A tyrosine on a helix, flanked by glutamates and lying near a pair of isoleucines, marks this site on the tRNA threonylcarbamoyladenosine biosynthesis protein TsaE from Bacteroidota. The binder is an 80-residue helical miniprotein. All structures here are models, and every effect on binding comes from computation rather than experiment.

Target sequence: MEYVYNLANINKASKLVIDNIKTSVVRIDGKMGAGKTKIISNICMQLGVKEVITSPTFSLINTYQSTNGPIYHFDFYRLQNSNEALDIGIEEYLESGNVCFLEWAEKIENHLPLNYDHYILKVVNDNTRRIFSLER

Starting binder: DEEKAEQLIQSLEVVSAYLRSKLAEREERRGEPFYKEAYAALERVEEILRRLARGEIISLEELKEGMKLLREIRERLRAQ

The binder's first helix lies across target I88, E92 and that tyrosine, Y93, while arginines on its third helix meet D87, E91 and E92. Each candidate is compared with the template, the best design so far. Edited residues always belong to the binder.

The first candidate combines S11→H and V15→S. S11 hydrogen-bonds to target Y93 and the backbone of I88, and V15 rests against E92. The predicted effect is negative. No reliable bound arrangement emerges, so neither edit can be singled out.

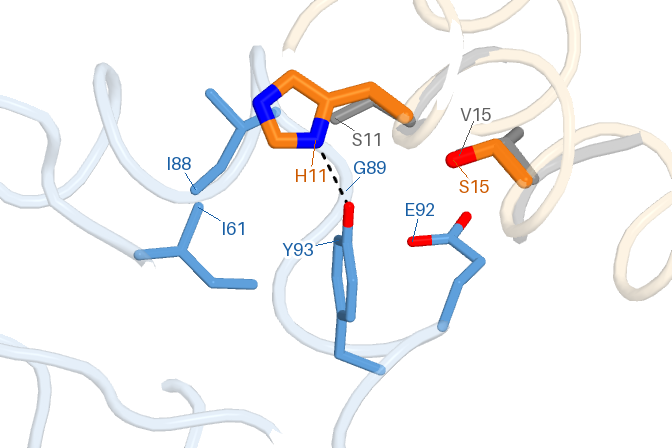
S11→H and V15→S near target I88, E92 and Y93, with old side chains gray, new ones orange and target residues blue. In every panel, a dashed line is a polar contact in that particular model; only those that persist from model to model count as bonds in the text.

Next come Y18→V and K64→E. Y18 lies against target E92 and E95 and hydrogen-bonds to the latter, while K64 has no lasting target contact. Here the predicted effect is positive, and both edits enter the template. V18 touches E92 and S96, binder K22 gains a salt bridge to E95, and binder Q7 leaves I61. Removing the ring may give the lysine access to E95, though E64, which contacts nothing on the target, could also contribute.

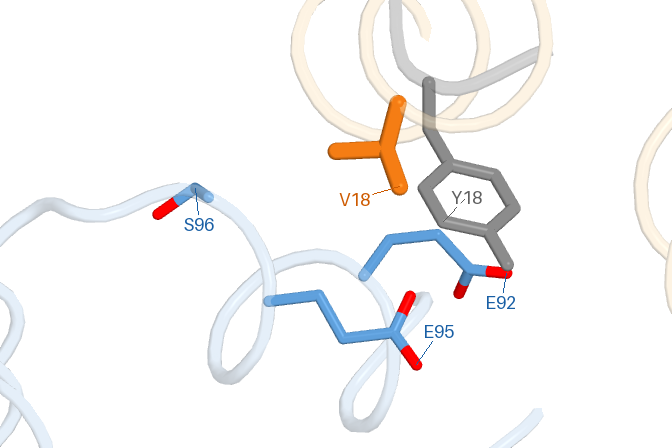
Y18→V beside target E92, E95 and S96.

Q10→Y is paired with L19→R. Q10 hydrogen-bonds to target T63 and Y93, whereas L19 only grazes E92. The pair has a strongly negative predicted effect and leaves the binder's placement uncertain. A rigid ring may be unable to reproduce glutamine's bonding, but the arginine could share the blame.

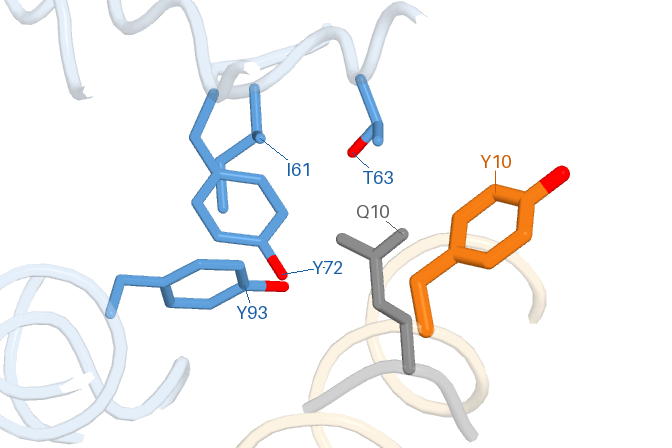
Q10→Y among target I61, T63, Y72 and Y93.

V14→A and R74→G both shorten side chains. V14 sits against target E92 and Y93. R74 forms a salt bridge with E92, leans on L86 and hydrogen-bonds to its backbone. The predicted effect is sharply negative, with no convincing complex. Lost packing, lost charge and a glycine loosening the helix are all plausible causes.

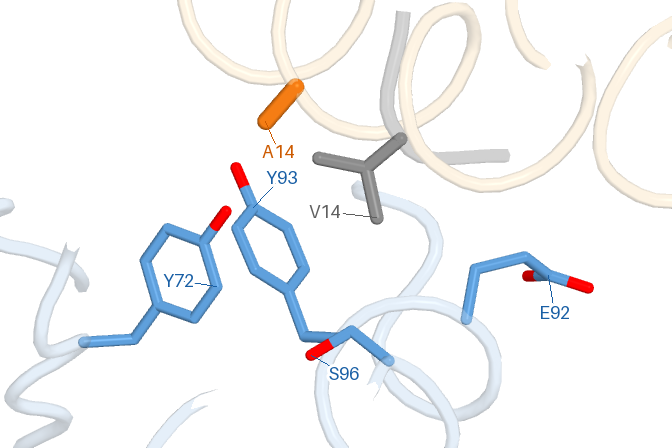
V14→A near target Y72, E92, Y93 and S96.

R74→L changes that partner of target L86 and E92 by itself. Again the predicted effect is strongly negative, and the model finds no dependable docking. Leucine suits a helix and offers packing surface, so the missing charge and hydrogen bonding are the likely problem.

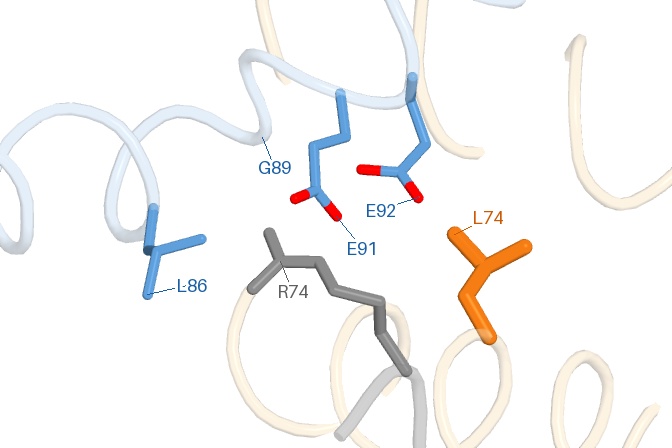
R74→L near target L86, G89, E91 and E92.

Q10→M swaps the amide that bonds to target T63 and Y93 for a similarly sized nonpolar side chain. Its predicted effect is negative. M10 still lies against Y93 but makes no hydrogen bonds, suggesting that filling the space is only part of glutamine's job.

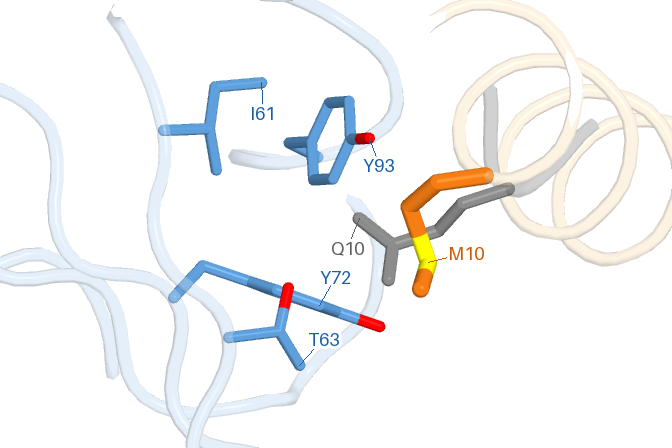
Q10→M among target I61, T63, Y72 and Y93.

R71→K and E75→W alter the third helix, where R71 pairs with target D87 and E75 just brushes L86. The predicted effect is neutral, and the template stays. K71 keeps the salt bridge and W75 finds no stable partner, so either positive side chain seems adequate at 71.

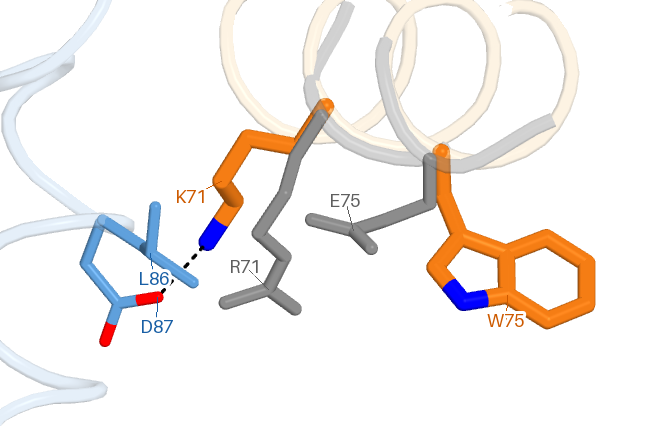
R71→K and E75→W near target L86 and D87.

S21→R lengthens a residue that makes no regular target contact. The predicted effect comes out positive, and R21 joins the template. It hydrogen-bonds to the backbone of target E95, although binder Q7 loses its bond to the S59 backbone. Arginine probably helps by reaching a carbonyl too distant for serine, in an acidic neighborhood that suits its charge.

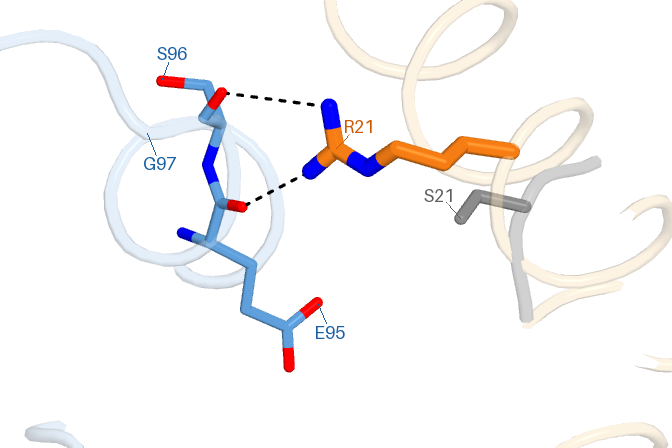
S21→R beside target E95, S96 and G97.

R21→H then replaces this link to the target's E95 backbone, with a negative predicted effect. H21 holds no contact with the target, consistent with histidine being shorter and mostly uncharged.

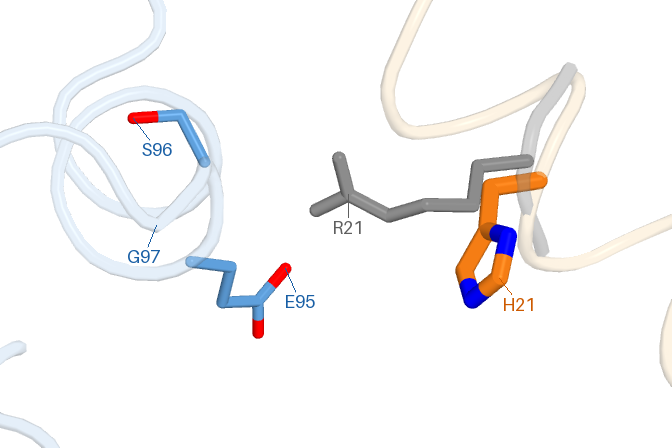
R21→H beside target E95, S96 and G97.

R21→Y and K22→H change the residues that meet the backbone and carboxylate of target E95, respectively. Their predicted effect is negative. Y21 engages nothing, and H22 makes a hydrogen bond in place of the salt bridge. Binder R74 gains salt bridges to E91 and E95 while letting go of the L86 backbone, which apparently does not make up for removing the long, positive side chains.

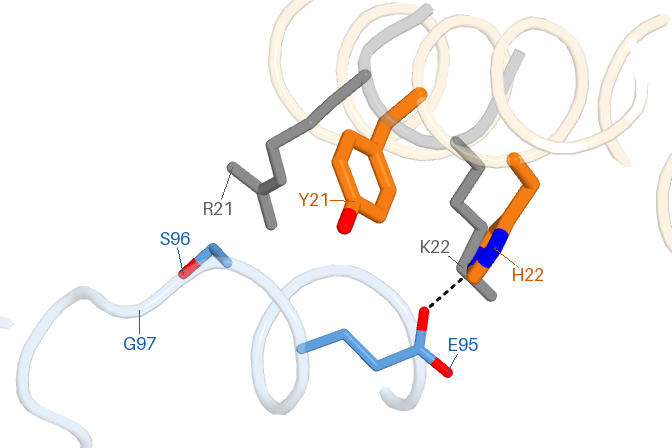
R21→Y and K22→H near target E95, S96 and G97.

Another candidate carries Q7→E and R74→Y. Q7 now hydrogen-bonds to target Y93, and R74 holds E92 and the L86 backbone. The predicted effect is heavily negative, and the binding geometry is unresolved. As with leucine, losing R74 could be enough, so this says little about E7.

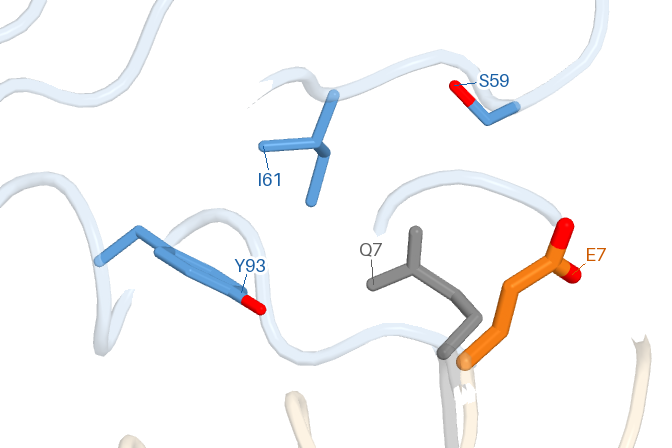
Q7→E near target S59, I61 and Y93, with the variant overlaid on the earlier design's pose.

Q10→W and R71→E replace the partner of target T63 and Y93 and the partner of D87. A large negative predicted effect follows, with no trustworthy placement. Tryptophan may crowd the glutamine's spot, and E71 would face a like charge.

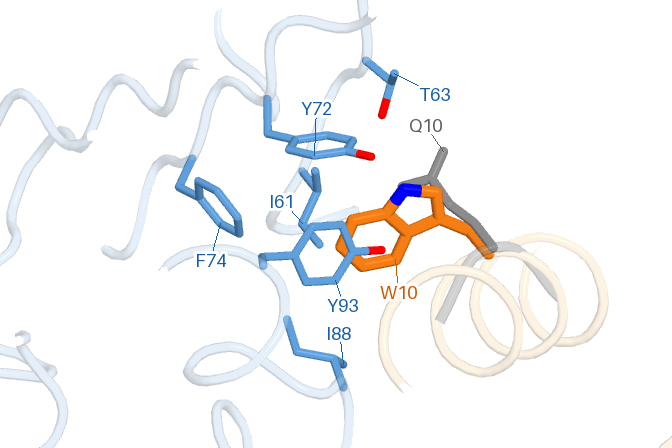
Q10→W near target T63, Y72, I88 and Y93, with the variant superimposed on the earlier design's pose.

V14→F enlarges the residue against target E92 and Y93, while R71→E again reverses the charge opposite D87. The predicted effect is strongly negative, and the model cannot settle on a complex. The ring may be too large, but the acid appears in both of these candidates and could account for both results.

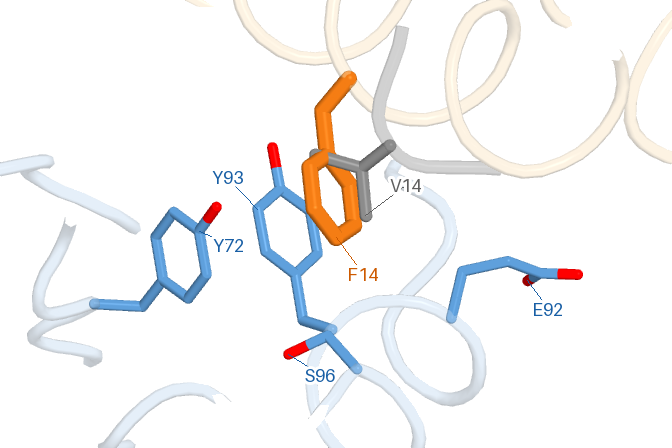
V14→F near target Y72, E92, Y93 and S96.

S11→H returns, this time with S16→G. S11 bonds to the backbone of target I88, and S16 has no persistent target contact. The predicted effect is positive, so both are carried forward. H11 nestles against I88 and Y93 and hydrogen-bonds to Y93, while binder V14 slips off E92. A ring that both packs and bonds is a plausible explanation, though the glycine's share is unknown.

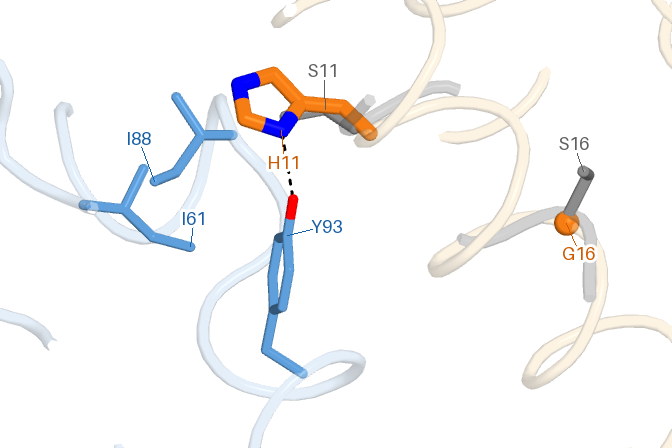
S11→H and S16→G, shown with target I61, I88 and Y93.

E6→K is combined with V15→S. E6 has no stable target partner, and V15 lies against E92. The predicted effect is positive, and this becomes the template. S15 hydrogen-bonds to E92, and binder V14 and L19 close onto that glutamate. Binder R71 loses packing and a backbone bond at D87, and R74 its bond to L86. A hydroxyl likely suits the carboxylate better than valine does, and K6, though making no contact, may help through overall charge.

H11 and S15 together are the very pair that fared worse in the first candidate. The other edits now present evidently matter, although the contacts don't reveal which.

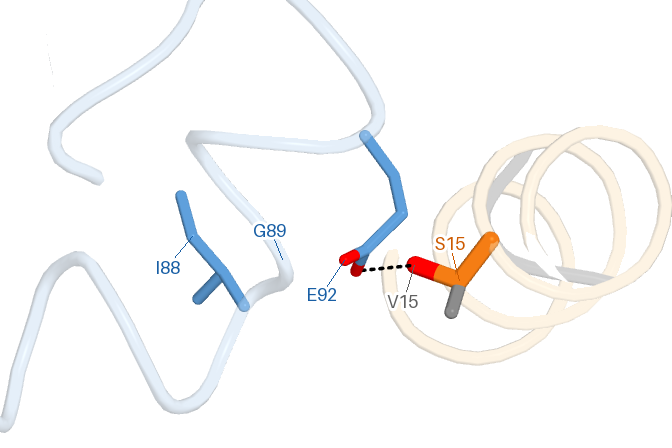
V15→S near target I88, G89 and E92.

A40→E and L52→A edit second-helix residues that sit clear of the target. The predicted effect is essentially nil, and neither is kept. Both positions remain out of contact, and binder R74 regains its bond to the L86 backbone without evident benefit.

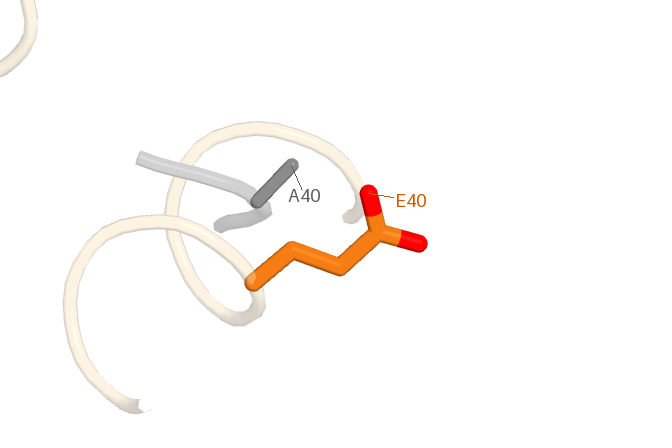
A40→E, with no target residue near enough to draw.

E27→P, in a loop, is tried with A40→E, and neither original residue engages the target. The predicted effect is negative. The new residues make no contact either, but binder V18 loses touch with E95 as R74 recovers the L86 bond. Since E40 was tolerated in the previous candidate, proline distorting the end of the first helix is the likelier cause.

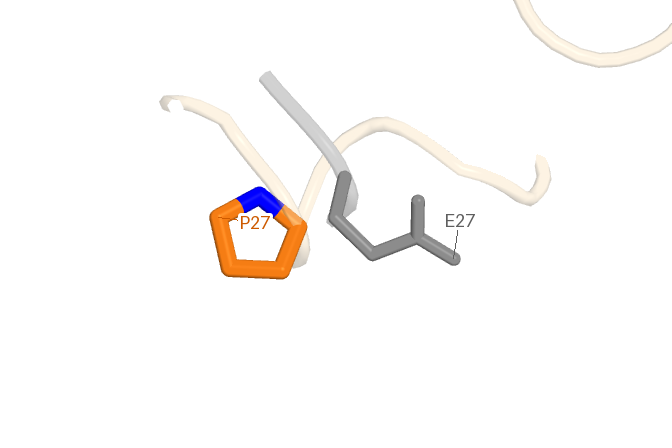
E27→P, with no target residue within drawing range.

L70→V trims a third-helix residue with no sustained target contact. Its predicted effect is strongly negative. V70 only skims E92, and binder L19 comes away from it. Such small contact changes hardly explain the drop, so leucine may be supporting the binder's own helix packing.

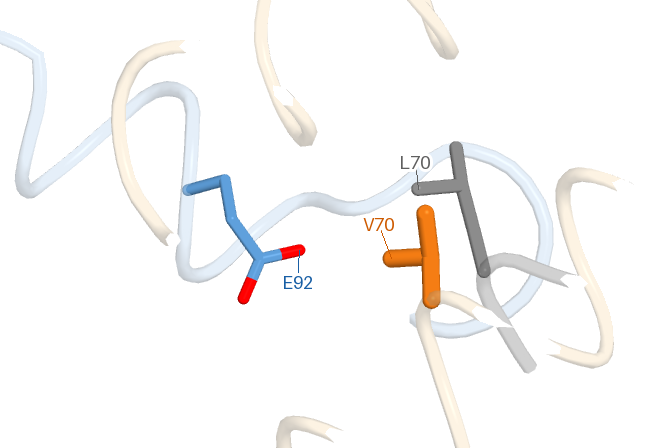
L70→V near target E92.

The best design overall is therefore the template reached with E6→K and V15→S, which also carries S11→H, S16→G, Y18→V, S21→R and K64→E. Its predicted binding is far better than the starting binder's, and its interface is modelled with confidence.

Final binder: DEEKAKQLIQHLEVSGAVLRRKLAEREERRGEPFYKEAYAALERVEEILRRLARGEIISLEELEEGMKLLREIRERLRAQ

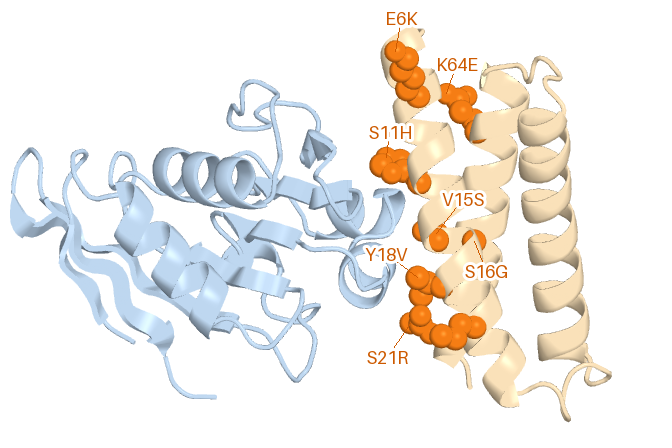
The final complex, with the target pale blue, the binder pale orange and side chains that differ from the start as orange spheres.

The predictions favor a binder that surrounds target Y93 and E92. Around Y93, that means glutamine at binder position 10, bonding to it and to T63, histidine at 11, also covering I88, and valine at 14. Around E92, they favor arginine at 74, with serine at 15, a compact valine at 18 and leucine at 19, although H11 and S15 appear only in combined edits and depend on their context. Long, positive side chains serve the rest of the acidic patch: R21 for the E95 backbone, K22 for its carboxylate and R78 for E91.

The clearest things to avoid are removing the charge at 74, making 10 nonpolar, shortening 21 and swapping L70 for valine. Large rings at 10 or 14, an acid at 71 and proline at 27 also look unfavorable, though each is tested only alongside another edit.